# Mutations in a nanobody directed at the protease Prp

The target is the ribosomal-processing cysteine protease Prp from Lentilactobacillus parabuchneri.

Target sequence: MIQIQVNRTRKTTTIRLWGHSGLASYGHDIVCSAISIMMAQLRDYLSCAEAKDDGSEVSIVAKNLDTGDERLIEAFIGTALQVEAQYPKNVKVVIVHDG

Starting nanobody (VHH), numbered sequentially along the chain: QVQLVESGGGLVQAGGSLRLSCAASGNIDGDWLVGWYRQTPGSQRELVATIFRLAGSSAGNTNYVDSVKGRFTISGDNAKNTVYLQMSSLKPEDTAVYYCNLRIFLYNTPDEENYWGQGTQVTVSS

Predicted structure:
């Protein structure tokens, strides 16, 4: 199961991706490809983001979010939630934000 | 506590339209996702459409499964705590019980609240 955790504050968003699909199934292959492209889009298009990949976890930390960055993050979260809704055995999305 | 009430189902001829409503009672505090699902006897519930909204935002982000794109529209009315599914160009294969699901993403915890409505029958005759 792929795990996506989004931690949101007023000015910082952290997205952490870890875990792997088990043995290959058709749904797992499509899901891994979709999530990888979505992460790459954030990494490349956010205005102030640091990305790390330690082999077991991929993380993106976005700071000083402008309006365009917020739209990209909203699109990522909404798409991730839709993928989870369609493939609930393969993806789990957790959202935490400070009030 | 939140309770969901679906309405708007019924019998309609192929090519017709229906609007489903999912009304939430209580205060929704946090980011939320509403999904419409449908189910035929002997099958698992399948996703139809979603709307995701960040807390405080007036706009939602909508997504659709391919089989309903261009025919169904999901929208929200924050003043009424209600999400709608406008269904147009209905086909007999759209016949199902339709359920709404509400997920609320809570502050300062990875926990969420998850609510289902009772379901509303949609029957499309040929």
């Amino acid at each position: 199961m792929i795990q996506i955790q989004v931690n949101r504050t007023r000015k910082t968003t952290t997205i952490r991706l870890w875990g792997h699909s088990g043995l290959a199934s058709y749904g797992h292959d499509i899901v891994c490809s979709a999530i990888s492209i979505m992460m790459a889009q954030l990494r490349d298009y956010l205005s102030c983001a640091e990305a790390k990949d330690d082999g077991s976890e991929v993380s993106i930390v976005a700071k000083n979010l402008d309006t365009g960055d917020e739209r990209l993050i909203e699109a990522f979260i909404g798409t991730a939630l839709q993928v989870e809704a369609q493939y609930p055995k393969n993806v789990k999305v957790v959202i935490v934000h400070d009030g | 506590q939140v309770q969901l009430v679906e309405s708007g189902g019924g019998l309609v001829q192929a090519g017709g339209s229906l609007r489903l409503s999912c009304a939430a009672s209580g205060n929704i505090d946090g980011d939320w996702l509403v999904g419409w699902y449908r189910q035929t006897p002997g099958s698992q519930r399948e996703l139809v459409a979603t709307i995701f909204r960040l807390a405080g935002s007036s706009a939602g982000n909508t997504n659709y499964v391919d089989s309903v794109k261009g025919r169904f529209t999901i929208s929200g009315d924050n003043a009424k705590n209600t999400v709608y599914l406008q269904m147009s160009s209905l086909k007999p294969e759209d016949t199902a019980v339709y359920y709404c699901n509400l997920r609320i993403f809570l502050y300062n915890t990875p926990d969420e609240e998850n609510y289902w409505g009772q379901g509303t029958q949609v029957t499309v005759s040929s």

Binding has not been measured, and every structure and outcome described here is a computational prediction.

## Phe105→Met and Asn108→Arg

Combining Phe105→Met and Asn108→Arg in the nanobody's CDR3 sharply decreases predicted affinity relative to the starting design. Originally, Phe105 lies against the target's Leu81 and Ile95, while Asn108 forms a backbone-to-backbone hydrogen bond with target His97. The variant has no reliable binding mode. Flexible methionine may cover the hydrophobic patch less well than a ring, but the two mutations cannot be judged separately.

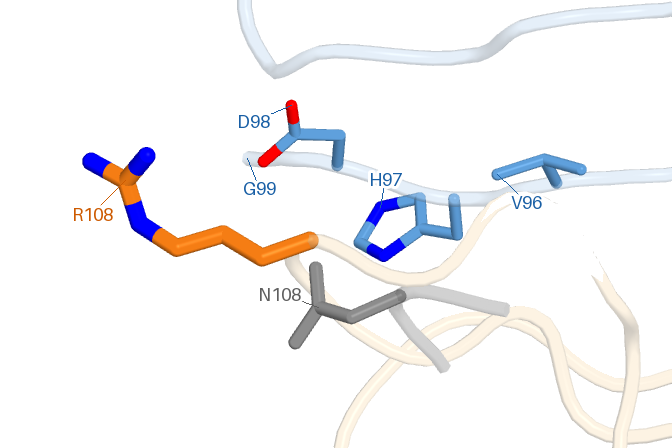
Asn108→Arg near target Val96, His97, Asp98 and Gly99, with the old side chain in gray, the new one in orange and target residues in blue. These views use one predicted model apiece and draw its polar contacts as dashes; the text follows the consensus of the predictions, so the two can differ.

## Pro110→Trp

With Pro110→Trp in CDR3, predicted affinity decreases steeply. The proline only grazes the target's Val94 and Val96, yet the variant cannot be placed with confidence. Proline restricts the backbone, so it may shape the loop in a way that bulky tryptophan cannot. The starting design remains the best design so far.

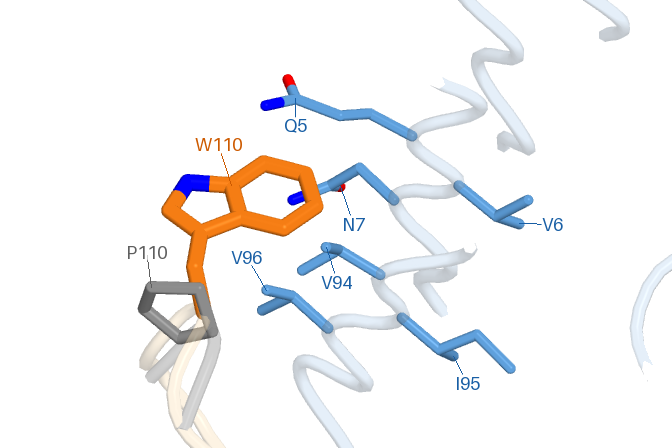
Pro110→Trp beside target Val94, Ile95 and Val96.

## Asp31→Glu

The CDR1 mutation Asp31→Glu produces a large increase in predicted affinity. Both acids form a salt bridge with the target's Arg8, but glutamate also rests against target His97. Elsewhere, the nanobody's Pro110 settles onto target Val96. The extra methylene probably lets the side chain reach the histidine while keeping its charge partner. This variant becomes the best design so far, and Glu31 is carried forward.

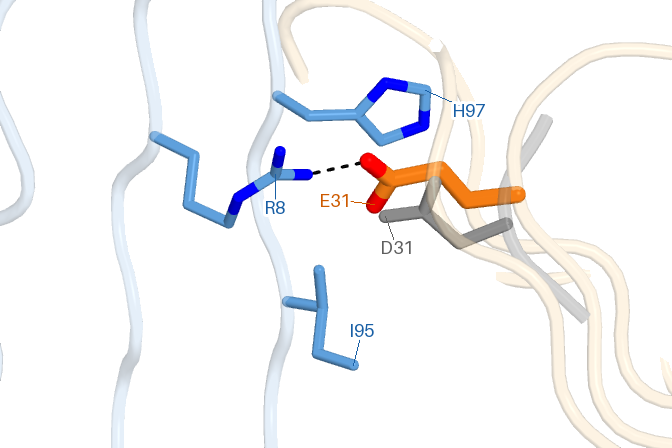
Asp31→Glu with target Arg8, Ile95 and His97.

## Phe105→Leu

Predicted affinity decreases greatly when CDR3 carries Phe105→Leu. In the best design so far, the ring contacts target Leu81 and Ile95, and the residue's backbone hydrogen-bonds to target His97. Leucine yields no dependable model of the complex. Since it is also hydrophobic, the size or flat shape of phenylalanine appears to matter, and Phe105 stays.

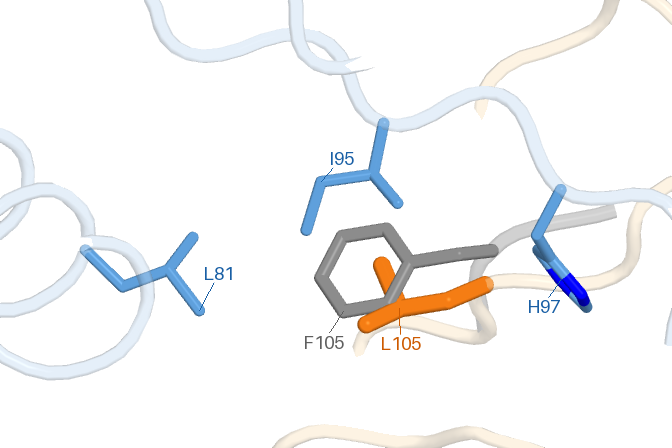
Phe105→Leu, overlaid on the earlier design's pose, with target Leu81, Ile95 and His97.

## Leu54→Tyr

In CDR2, Leu54→Tyr decreases predicted affinity. Leucine nestles against the target's Arg8, Glu74 and Ile77. Tyrosine keeps these contacts, reaches target Ile73 and hydrogen-bonds to target Arg8 and Glu70. New hydrogen bonds also link nanobody Glu31 to target His97, and nanobody Asn108 to the backbone of target Gly99.

CDR3, however, loses the backbone bond from Phe105 to target His97, along with the packing of Tyr107 on target Gly99 and of Pro110 on target Val96. The larger ring may shift the nanobody enough to outweigh its local gains, and it is not retained.

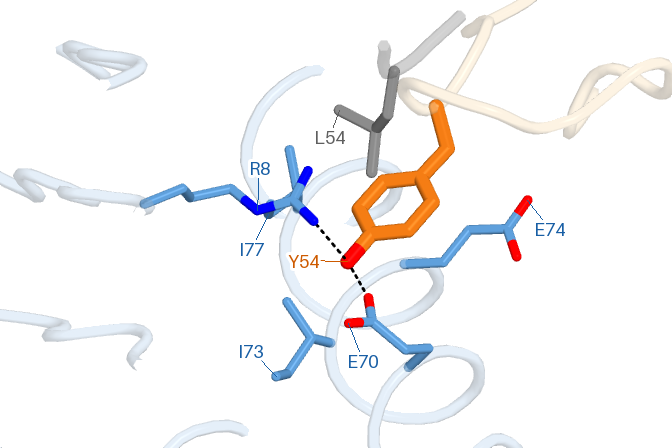
Leu54→Tyr among target Arg8, Glu70, Ile73, Glu74 and Ile77.

## Pro110→Tyr

A large decrease in predicted affinity follows Pro110→Tyr. The CDR3 proline now sits against target Val96, whereas the tyrosine variant has no well-defined placement. As with tryptophan, a large aromatic group seems a poor substitute for a compact, rigid residue, so the proline is kept.

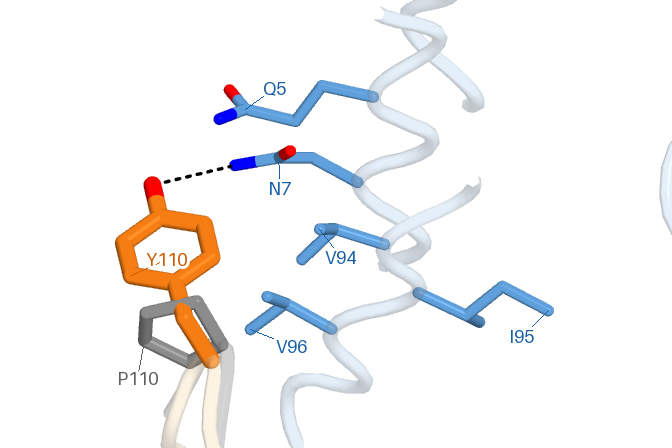
Pro110→Tyr beside target Val94, Ile95 and Val96.

## Thr109→Ile

The CDR3 mutation Thr109→Ile strongly decreases predicted affinity and is dropped. Threonine makes only glancing contact with the target's Ile95 and Val96, which does not explain why the variant's binding mode becomes uncertain. Both side chains are β-branched, so the lost hydroxyl or added bulk may affect the loop itself.

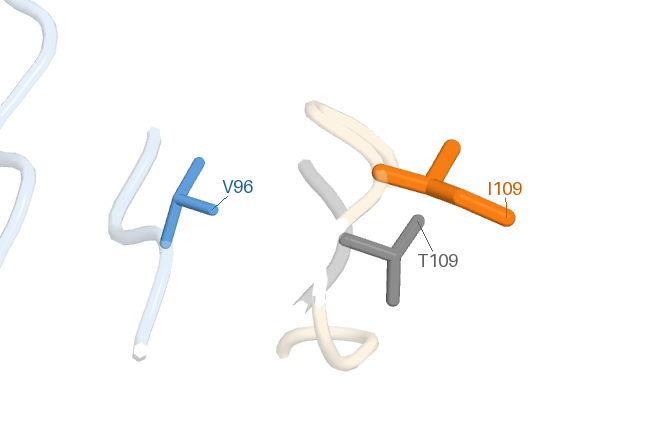
Thr109→Ile near target Val96.

## Leu54→Asn

For Leu54→Asn in CDR2, the decrease in predicted affinity is large. Asparagine hydrogen-bonds to target Glu74 but gives up leucine's packing against Arg8, Glu74 and Ile77. The nanobody's Pro110 also loses its hold on target Val96. Together with the milder loss for tyrosine, this suggests that a well-fitted nonpolar surface is worth more here than hydrogen bonding. Leu54 remains.

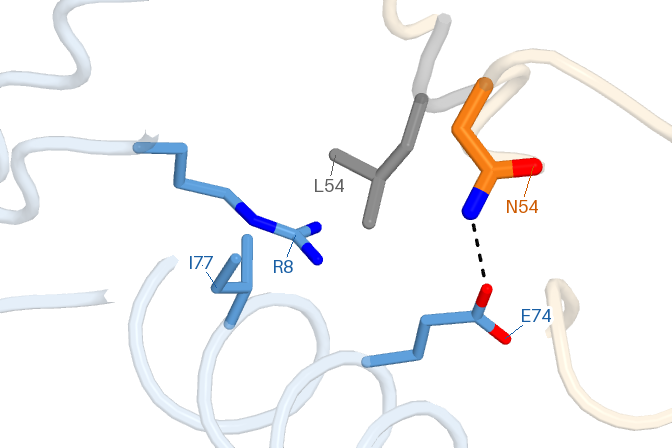
Leu54→Asn with target Arg8, Glu74 and Ile77.

## Phe52→Trp and Arg103→Asn

When Phe52→Trp in CDR2 accompanies Arg103→Asn in CDR3, predicted affinity decreases sharply. Phe52 normally covers the target's helical residues Ile77 and Leu81. Arg103 forms a salt bridge with target Glu84, despite lying near the like charge of target Lys92. No trustworthy complex emerges for the variant. Crowding by tryptophan, loss of the positive charge or both could be responsible, and neither mutation is kept.

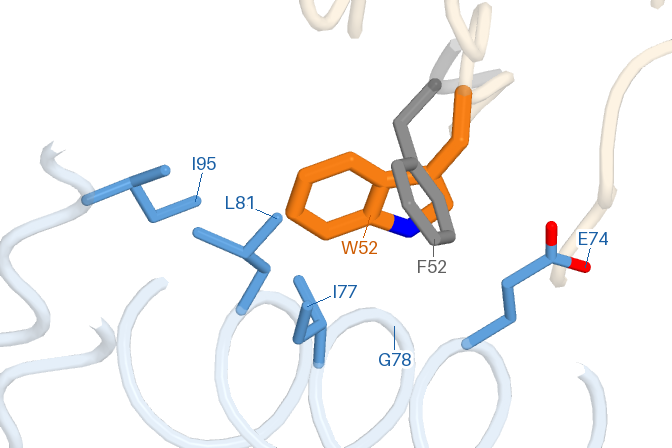
Phe52→Trp, overlaid on the earlier design's pose, with target Ile77, Gly78 and Leu81.

## Ser57→Thr and Phe105→Tyr

The variant with Ser57→Thr in CDR2 and Phe105→Tyr in CDR3 shows a steep decrease in predicted affinity. Ser57 merely brushes target Glu74, while Phe105 supplies the packing on target Leu81 and Ile95 and the backbone bond to His97. The variant's contacts cannot be assigned reliably. A hydroxyl may be costly in that hydrophobic patch, although an effect of the threonine cannot be excluded. Both mutations are discarded.

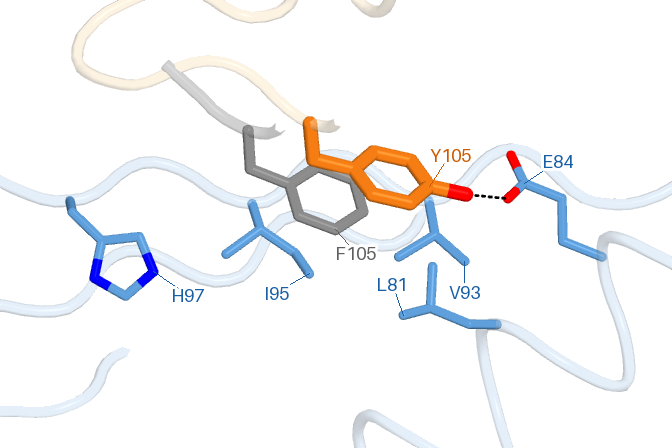
Phe105→Tyr with target Leu81, Glu84, Val93, Ile95 and His97.

## Phe52→Glu

On its own, the CDR2 mutation Phe52→Glu greatly decreases predicted affinity. The ring's packing on target Ile77 and Leu81 gives way to a marginal contact with Gly78. The nanobody's Glu31 and Leu54 lose their respective salt bridge and packing with target Arg8, and Phe105 loses its backbone bond to target His97, although Asn108 gains a hydrogen bond to the backbone of target Gly99. A carboxylate probably suits this nonpolar helix face poorly, and Phe52 is retained.

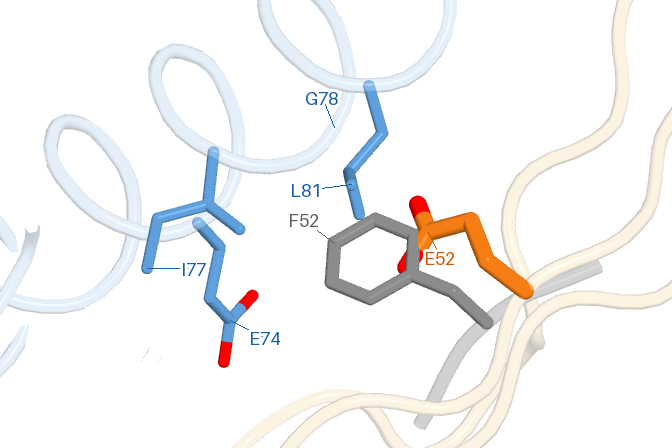
Phe52→Glu beside target Glu74, Ile77, Gly78 and Leu81.

## Glu31→Asn

Predicted affinity decreases sharply with Glu31→Asn in CDR1. Asparagine still lies against target His97 and hydrogen-bonds to it, but the neutral amide cannot preserve the salt bridge with target Arg8. Nanobody Leu54 also loses contact with Arg8, and the salt bridge between nanobody Glu112 and target Lys92 disappears. Contact with the histidine alone seems insufficient, so glutamate stays.

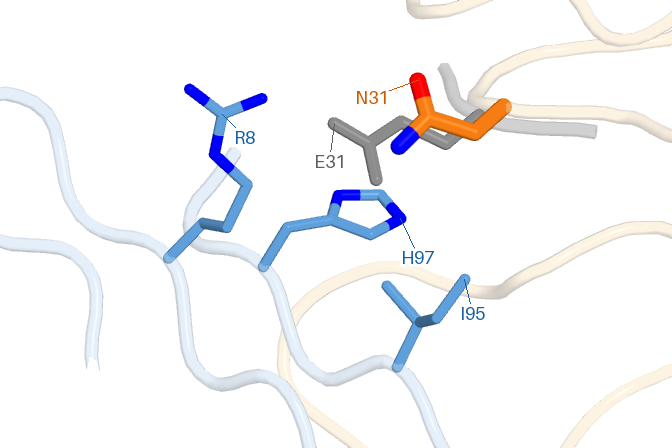
Glu31→Asn with target Arg8, Ile95 and His97.

## Ala55→Leu and Thr109→Asp

Together, Ala55→Leu in CDR2 and Thr109→Asp in CDR3 cause a large decrease in predicted affinity. Ala55 rests on target Gly99, and Thr109 lightly touches target Ile95 and Val96. The variant's orientation on the target is unresolved. The earlier isoleucine result makes position 109 a plausible cause, but this pair does not isolate it, and neither mutation is carried forward.

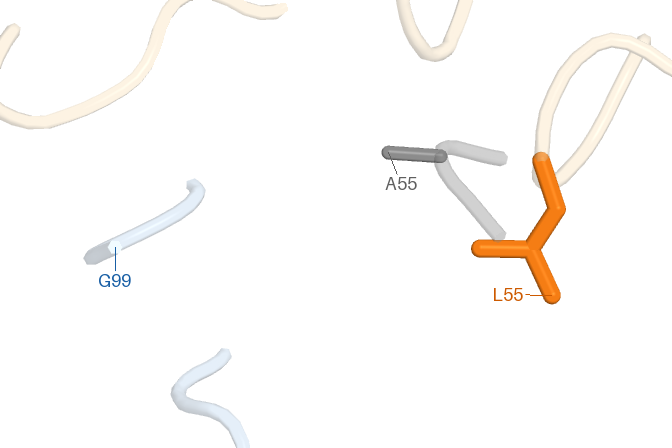
Ala55→Leu near target Gly99.

## Arg103→Pro

Introducing Arg103→Pro into CDR3 decreases predicted affinity by a wide margin, leaving no credible bound arrangement. Proline cannot form arginine's salt bridge with target Glu84, and relief from the nearby positive charge of target Lys92 apparently does not compensate. Proline also removes a backbone hydrogen-bond donor and may distort the loop, so charge need not be the whole explanation. Arg103 is kept.

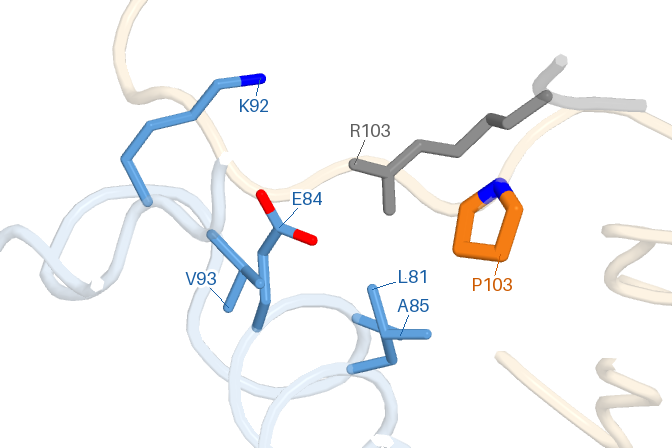
Arg103→Pro, overlaid on the earlier design's pose, with target Glu84 and Lys92.

## Ala55→Ile and Tyr107→Gln

With Ala55→Ile in CDR2 and Tyr107→Gln in CDR3, predicted affinity increases. Ile55 preserves alanine's contact with target Gly99, and its backbone gains a hydrogen bond to target Arg8. Gln107 keeps tyrosine's contacts with target His97 and Gly99, while also lying against Asp98 and hydrogen-bonding to its backbone. A flexible amide may suit the exposed backbone at this end of the target, though either mutation could account for the gain. Both pass into the best design so far.

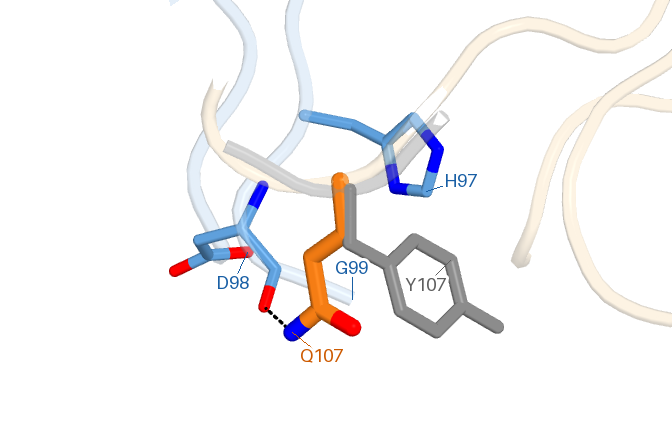
Tyr107→Gln with target His97, Asp98 and Gly99.

## Glu31→Phe

The CDR1 mutation Glu31→Phe decreases predicted affinity and is not adopted. The ring still contacts target His97 and extends to Ile77 and Ile95, but the salt bridge with target Arg8 is gone. Nanobody Arg103 also loses a hydrogen bond to the backbone of target Val93. The added hydrophobic packing appears to make up only partly for the missing charge pair.

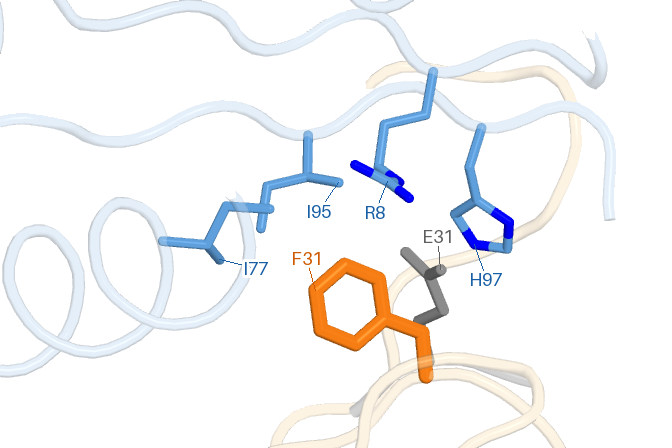
Glu31→Phe among target Arg8, Ile77, Ile95 and His97.

## Glu113→Asp

Shortening a CDR3 side chain through Glu113→Asp increases predicted affinity. Neither residue makes a persistent contact with the target, so the interface offers no direct explanation. The charge is unchanged, and an effect on loop conformation is only a possibility. Asp113 is retained.

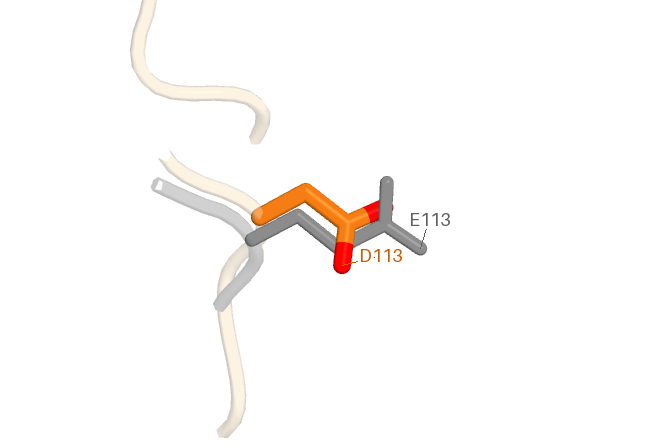
Glu113→Asp, with no target residue close enough to be drawn.

## The resulting design

The best design overall carries Asp31→Glu, Ala55→Ile, Tyr107→Gln and Glu113→Asp. Its predicted affinity is much higher than that of the starting nanobody, and its interface is modelled with confidence.

Final sequence: QVQLVESGGGLVQAGGSLRLSCAASGNIDGEWLVGWYRQTPGSQRELVATIFRLIGSSAGNTNYVDSVKGRFTISGDNAKNTVYLQMSSLKPEDTAVYYCNLRIFLQNTPDEDNYWGQGTQVTVSS

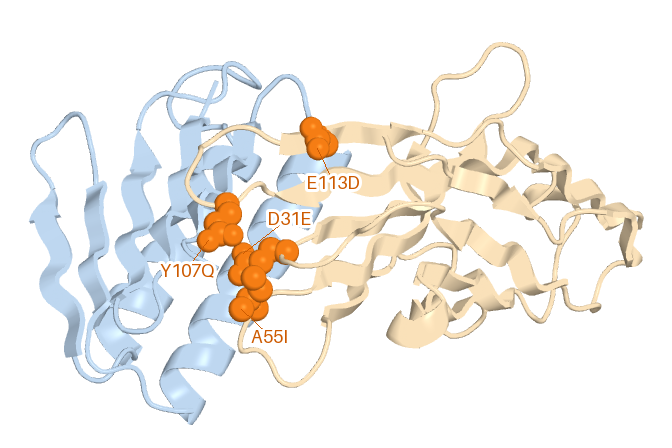
The whole final complex, with the target in pale blue, the nanobody in pale orange and the side chains that differ from the start as orange spheres.

## What Prp asks of a binder

The predictions favor close nonpolar packing around the target's Ile77, Gly78, Leu81 and Ile95. The nanobody provides it through Phe52, Phe105 and Leu54, supported by Leu33 and by framework Leu47 on target Ala85. Phenylalanine is the preferred residue among those tried at 52 and 105, as is leucine at 54.

Around this patch, the predictions favor complementary charges. Nanobody position 31 does best with glutamate, which pairs with target Arg8 and also reaches His97. Nanobody Arg103 pairs with target Glu84, and nanobody Glu112 with target Lys92. Small polar side chains add hydrogen bonds, from nanobody Thr50 to target Gln82 and from nanobody Ser57 to target Glu74.

At the end of the target chain, the favored CDR3 binds His97 through the backbones of Phe105 and Asn108, with compact Pro110 against target Val96. Nanobody Ile55 and Gln107 are favored as a pair near target Gly99, and Asp113 is preferred for reasons the contacts do not reveal.

The predictions argue against losing the acid at nanobody position 31, placing an acid at 52, or trading the fit of Leu54 for hydrogen bonds. They also disfavor proline at 103, leucine at 105, isoleucine at 109 and large aromatic side chains at 110, even though the last two positions touch little of the target.